Substitutions in a nanobody against an N-acetyltransferase

The target was an N-acetyltransferase from Pseudidiomarina taiwanensis.

Target sequence: MRNNMTLQLRTASVDDLEPLLQLEQSCFDSDQLGRVNLRYLLQSPTAHVRLIEQLTHDQFSVVGYSIGLTRANSKIWRIYSLAVAAQARGQGIAARLIEDSLIRAKQLGCQTVSLEVMTTNTAALALYRRFGFEVTDLLAQYYENGEDGYRMRLTLREPN

Starting nanobody, numbered sequentially along the chain: QVQLVESGGGLVQAGGSLRLSCAASRRDASNFVMAWFRQAPGKEREFVAKISPSGRRTTYGDSVKGRFTISRDNAEYLVYLQMDSLKPEDTAVYYCAADPARYGSEDSEYWQYWGQGTQVTVSS

Nothing was measured in a lab: every structure was predicted, and each effect was judged by how a model rated the interface.

The first trial, D99S/G104P in the binder's CDR3, was computed to be unfavorable. D99 had formed a salt bridge with target R71, whereas serine only grazed target R78. Position 104 stayed at the edge of target Y142. Losing the charge was a plausible cause, though proline may also have strained the loop.

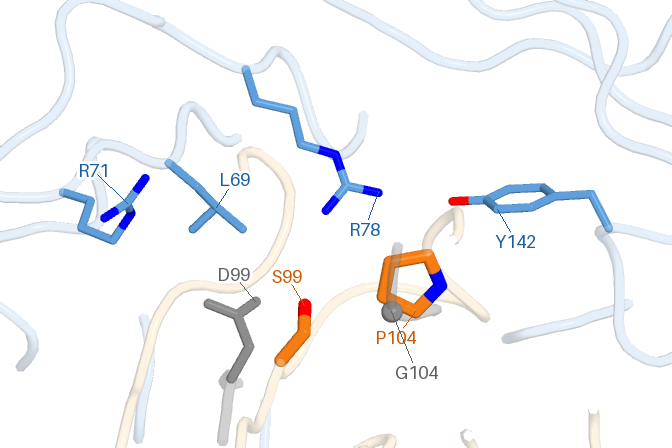
D99S/G104P beside target R71, R78 and Y142, with old side chains in gray, new ones in orange and target residues in blue. In every panel, a dashed line is a polar contact in that particular model; some don't hold up in repeat predictions, and the text doesn't count them.

With Y103P, also in CDR3, predicted binding was improved, and this became the parent sequence. Tyrosine had contacted target D31, R78, Y142 and Y143, while proline packed only against Y142. Binder R102 switched its salt bridge from target E24 to E144. Perhaps a stiffer loop made up for the lost contacts.

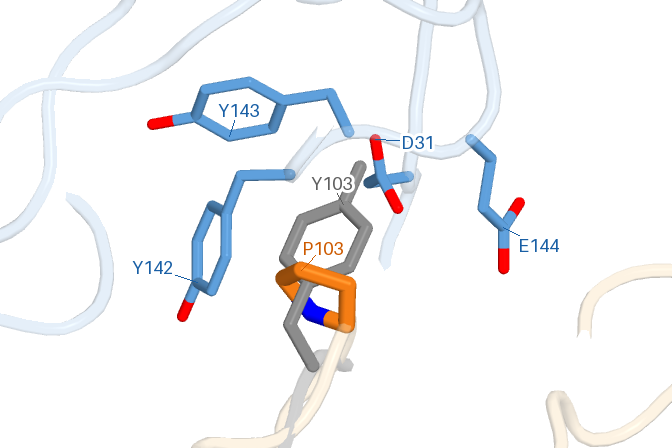
Y103P with target D31, Y142, Y143 and E144.

Next, D99Y scored far below the parent sequence. The tyrosine reached target L69 and R78, but the salt bridge to target R71 disappeared, as did binder Y110's backbone hydrogen bond to that arginine. A bulky neutral ring seemed a poor replacement for an acid near two positive charges.

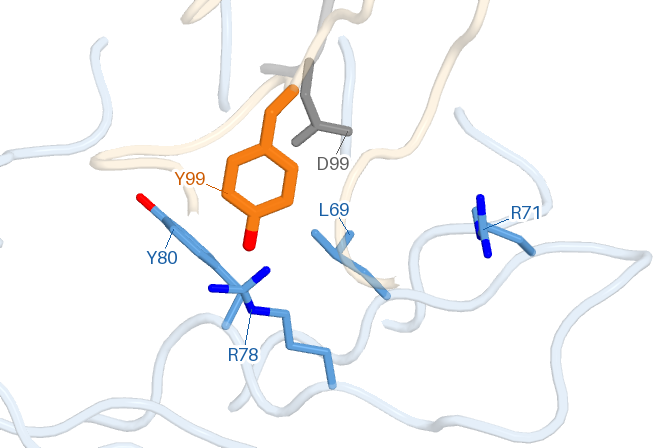
D99Y among target L69, R71, R78 and Y80.

F32Y/G104Y, spanning CDR1 and CDR3, greatly reduced predicted binding. Position 32 lost most of its packing against target Y40. The new Y104 lay against target L139, Y142 and R151, apparently displacing binder P103 and S105 from their partners. Either substitution could have been responsible.

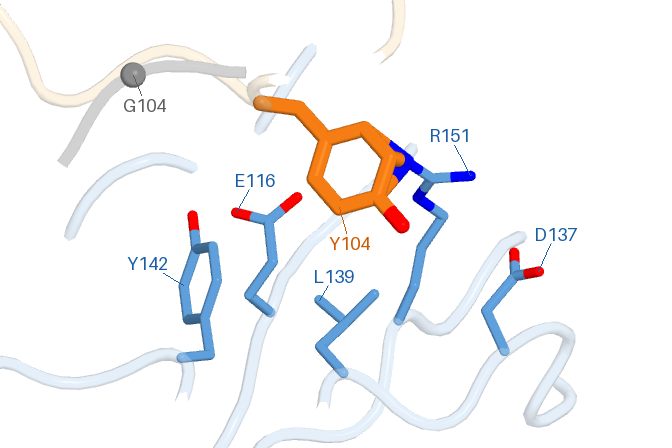
G104Y near target L139, Y142 and R151, with the old binder overlaid on the new pose.

Q112N in CDR3 was computed to be unfavorable. Glutamine had hydrogen-bonded to target T46 and rested against target R71, while asparagine bonded to the backbone of target T70 instead. Since both carry an amide, glutamine's extra reach probably mattered.

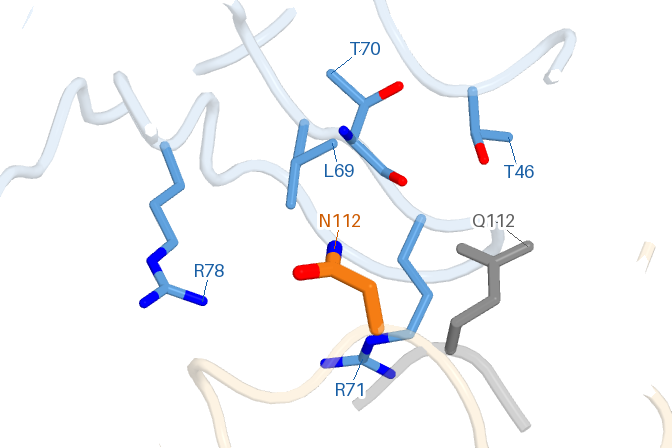
Q112N with target T46, T70 and R71.

The CDR3 pair P103F/Y110D scored below the parent sequence. Phenylalanine only brushed target Y142, where proline had packed. Aspartate gained a salt bridge to target R151, but gave up the tyrosine's packing against target I76 and R78 and sat near the like charge of target E116. Each of these drawbacks may have contributed.

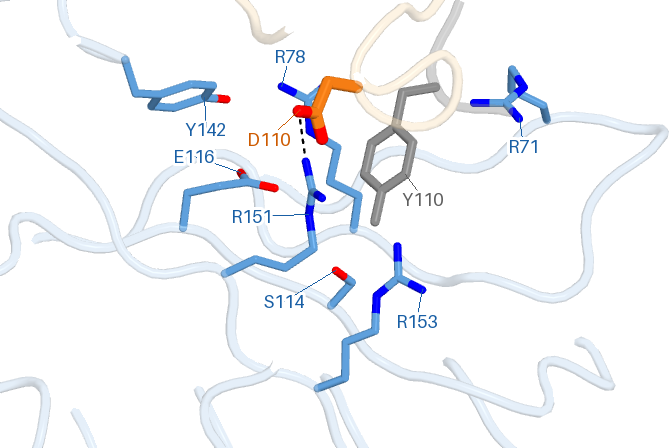
Y110D with target R78, S114, E116 and R151.

R102P in CDR3 improved predicted binding and was carried forward. The salt bridge to target E144 went, but the backbone hydrogen bond to target Y80 remained, and binder G104 gained one to target Y142. Loop shape appeared to count for more than charge here.

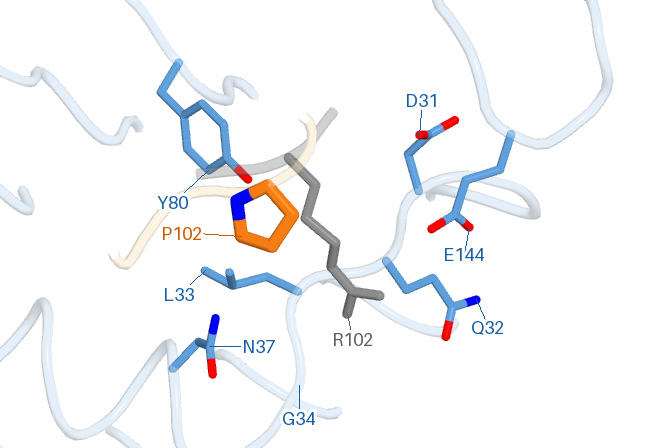
R102P near target D31, Y80 and E144.

A101G/W111T, again in CDR3, was computed to be favorable and joined the parent sequence. Glycine replaced alanine's packing against target Y80 with a backbone hydrogen bond. Threonine's backbone bonded to target R71, which tryptophan had hardly reached. Binder V2, R26 and D28 gathered around target Y40, while binder D99 lost its bridge to target R71. Smaller side chains may have let the backbone settle closer, though neither substitution was tested alone.

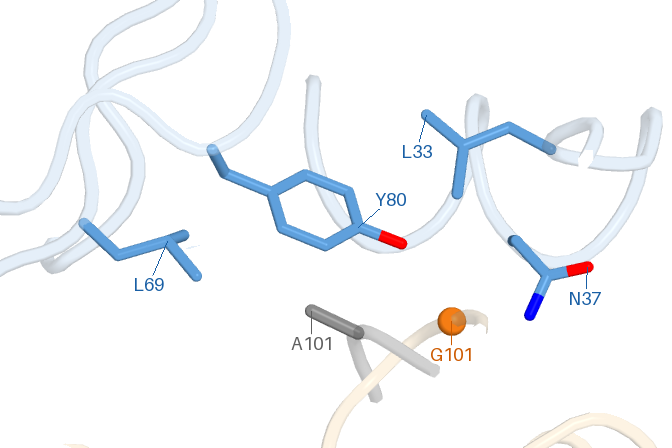
A101G with target L33, N37, L69 and Y80.

For G104N/Y113V in CDR3, predicted binding was sharply reduced. Position 104 remained marginal, but valine lost both the hydrogen bond and the packing that Y113 had made with target Y40. Binder R26 also let go of that ring. This pointed to position 113, without excluding a need for glycine at 104.

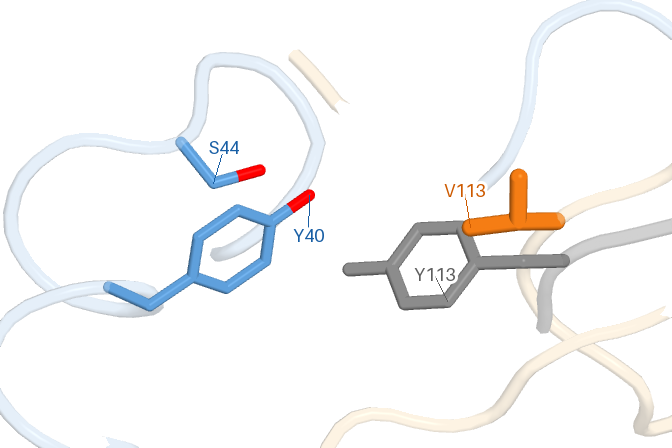
Y113V beside target Y40 and S44.

P100Q in CDR3 scored far below the parent sequence. Proline had nestled against target L41 and L69, with its backbone hydrogen-bonded to target N37. The variant could not be placed reliably, so its contacts were unknown, but a flexible polar side chain plausibly suited those leucines poorly.

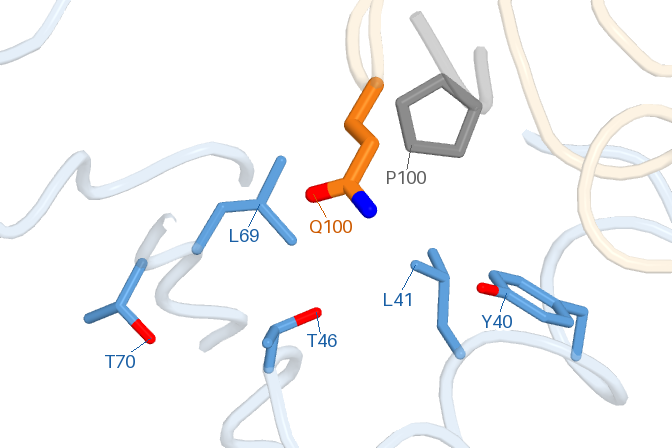
P100Q with target Y40, L41 and L69.

D99N was computed to be strongly unfavorable. By then the aspartate was paired with target R78, and asparagine held no lasting contact. Because the two side chains are almost the same size, this was the clearest hint that the negative charge itself mattered.

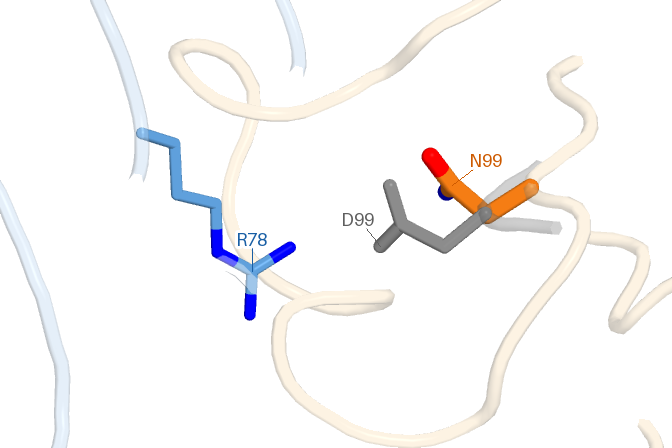
D99N and target R78.

R26K in CDR1 left predicted binding essentially unchanged and was not kept. Lysine only skimmed target Y40, where arginine had packed, and binder Y113 lost its hydrogen bond to that residue. Those two contacts seemed dispensable.

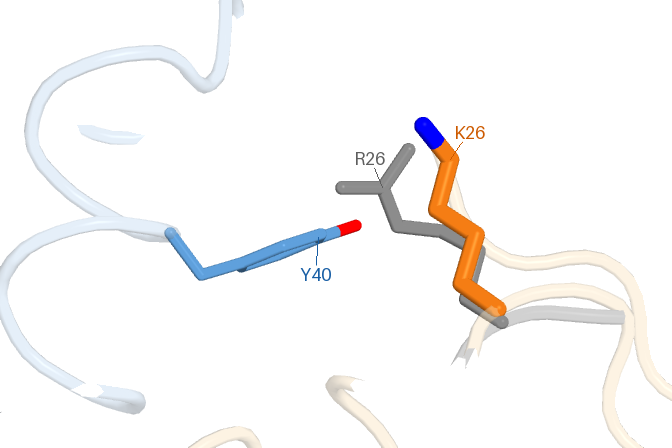
R26K and target Y40.

K50L/P103G, in CDR2 and CDR3, greatly reduced predicted binding. Position 50 lost only a faint contact with target Y142. Glycine exchanged proline's packing against target Y142 and Y143 for a hydrogen bond between backbones, and binder D28 and N31 lost contacts too. A looser CDR3 was one possible cause, but K50 might also have supported the loop.

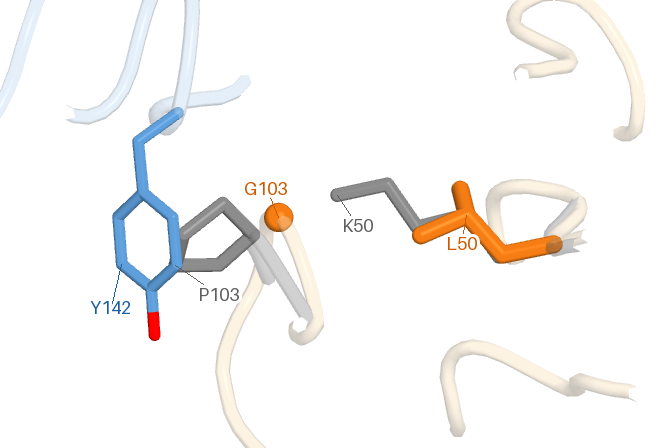
K50L/P103G near target Y142, with the old binder overlaid on the new pose.

N31Y/P103H, in CDR1 and CDR3, scored above the parent sequence and replaced it. Tyrosine preserved asparagine's contacts with target V36 and N37. Histidine kept the packing against target Y142 and Y143 and added packing and hydrogen bonds with target D31 and Y80, as might suit a polar ring among tyrosines and an acid. Binder Q1 also settled against target Y40, S44 and P45. The gain could not be assigned to either substitution alone.

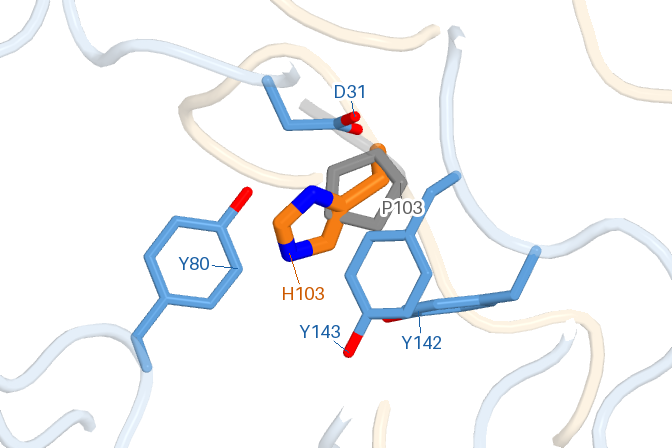
P103H among target D31, Y80, Y142 and Y143.

R57S/G101R, in CDR2 and CDR3, was computed to be highly unfavorable. Serine lost R57's hydrogen bonds to the target backbone at Q141 and Y143 and its packing against target E144. The new R101 still bonded to target Y80, but brought a positive charge close to target R78, where repulsion was likely.

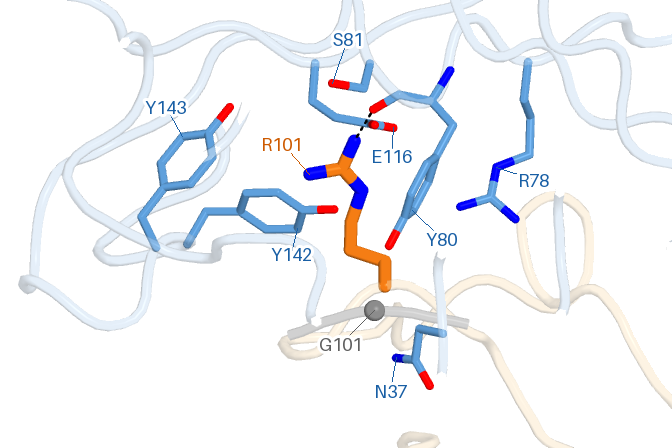
G101R near target R78 and Y80.

With Y31W/F32S in CDR1, predicted binding was much reduced. The old rings had packed against target V36 and Y40, while their replacements merely brushed target N37. Binder Q1 lost its packing as well, suggesting that this whole edge of the interface had loosened.

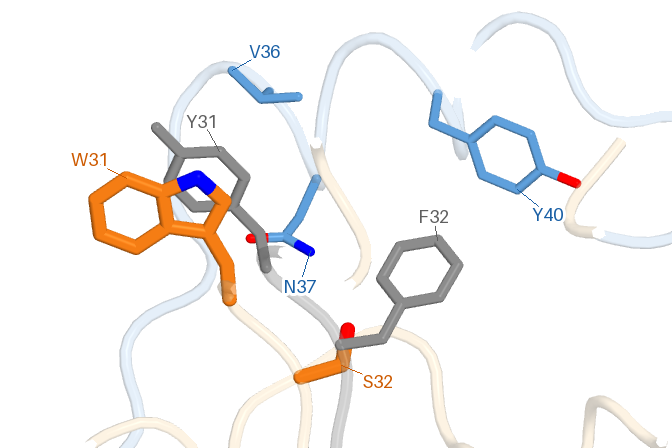
Y31W/F32S with target V36, N37 and Y40.

R57F in CDR2 scored about level with the parent sequence, which was retained. Phenylalanine kept none of arginine's contacts with target Q141, Y143 and E144, so these apparently contributed little. That made G101R the likelier source of the earlier R57S/G101R penalty.

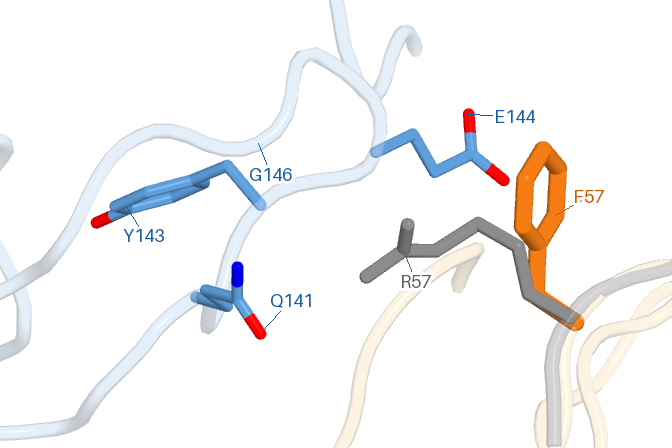
R57F with target Q141, Y143 and E144.

Y31S/T111R, in CDR1 and CDR3, was computed to be strongly unfavorable. Serine kept tyrosine's contacts with target V36 and N37, and position 111 went from a glancing contact to a backbone hydrogen bond with target R71. Binder Q1 slipped off target Y40 and S44, but the contacts did not readily explain so large a drop.

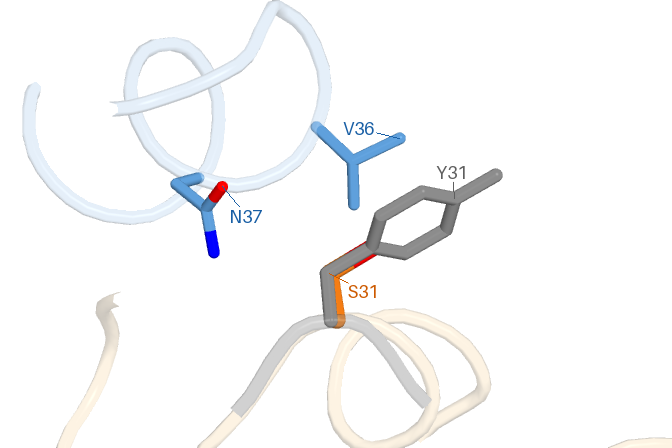
Y31S beside target V36 and N37.

The best design overall carried N31Y/A101G/R102P/Y103H/W111T. It scored far above the starting nanobody, and its interface was predicted with confidence.

Final sequence: QVQLVESGGGLVQAGGSLRLSCAASRRDASYFVMAWFRQAPGKEREFVAKISPSGRRTTYGDSVKGRFTISRDNAEYLVYLQMDSLKPEDTAVYYCAADPGPHGSEDSEYTQYWGQGTQVTVSS

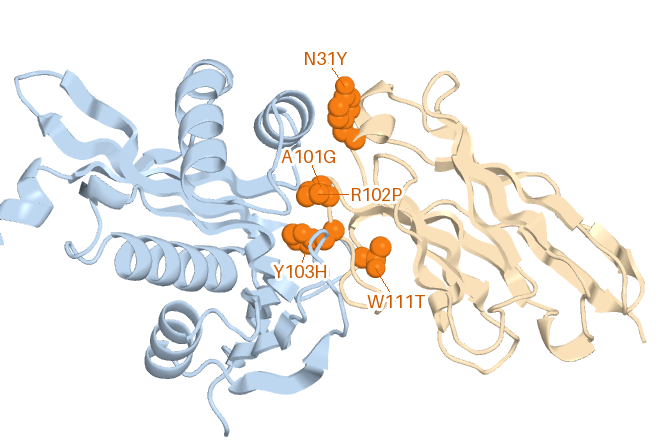
The final complex, with the target in pale blue, the binder in pale orange and side chains that differ from the start as orange spheres.

For this target, the predictions favored an interface carried mainly by CDR3. They favored an acid at binder position 99, near target R71 and R78, and proline at 100 against target L41 and L69. Next along the binder came glycine at 101, proline at 102 and histidine at 103, a compact stretch fitted to target D31, Y80, Y142 and Y143. Glutamine was preferred at binder position 112, where it reached target T46. On evidence from paired substitutions only, the predictions also favored threonine at 111 and several binder rings: Y31 against target V36, F32 and Y113 against target Y40, and Y110 against target I76 and R151. Binder positions 26 and 57 each tolerated a replacement.

The predictions argued against neutralizing binder D99, replacing P100 with glutamine or shortening Q112. Less directly, they argued against replacing binder G104 or placing like charges beside target R78 or E116. More contacts did not reliably mean better predicted binding, and the shape of the loop appeared to matter at least as much.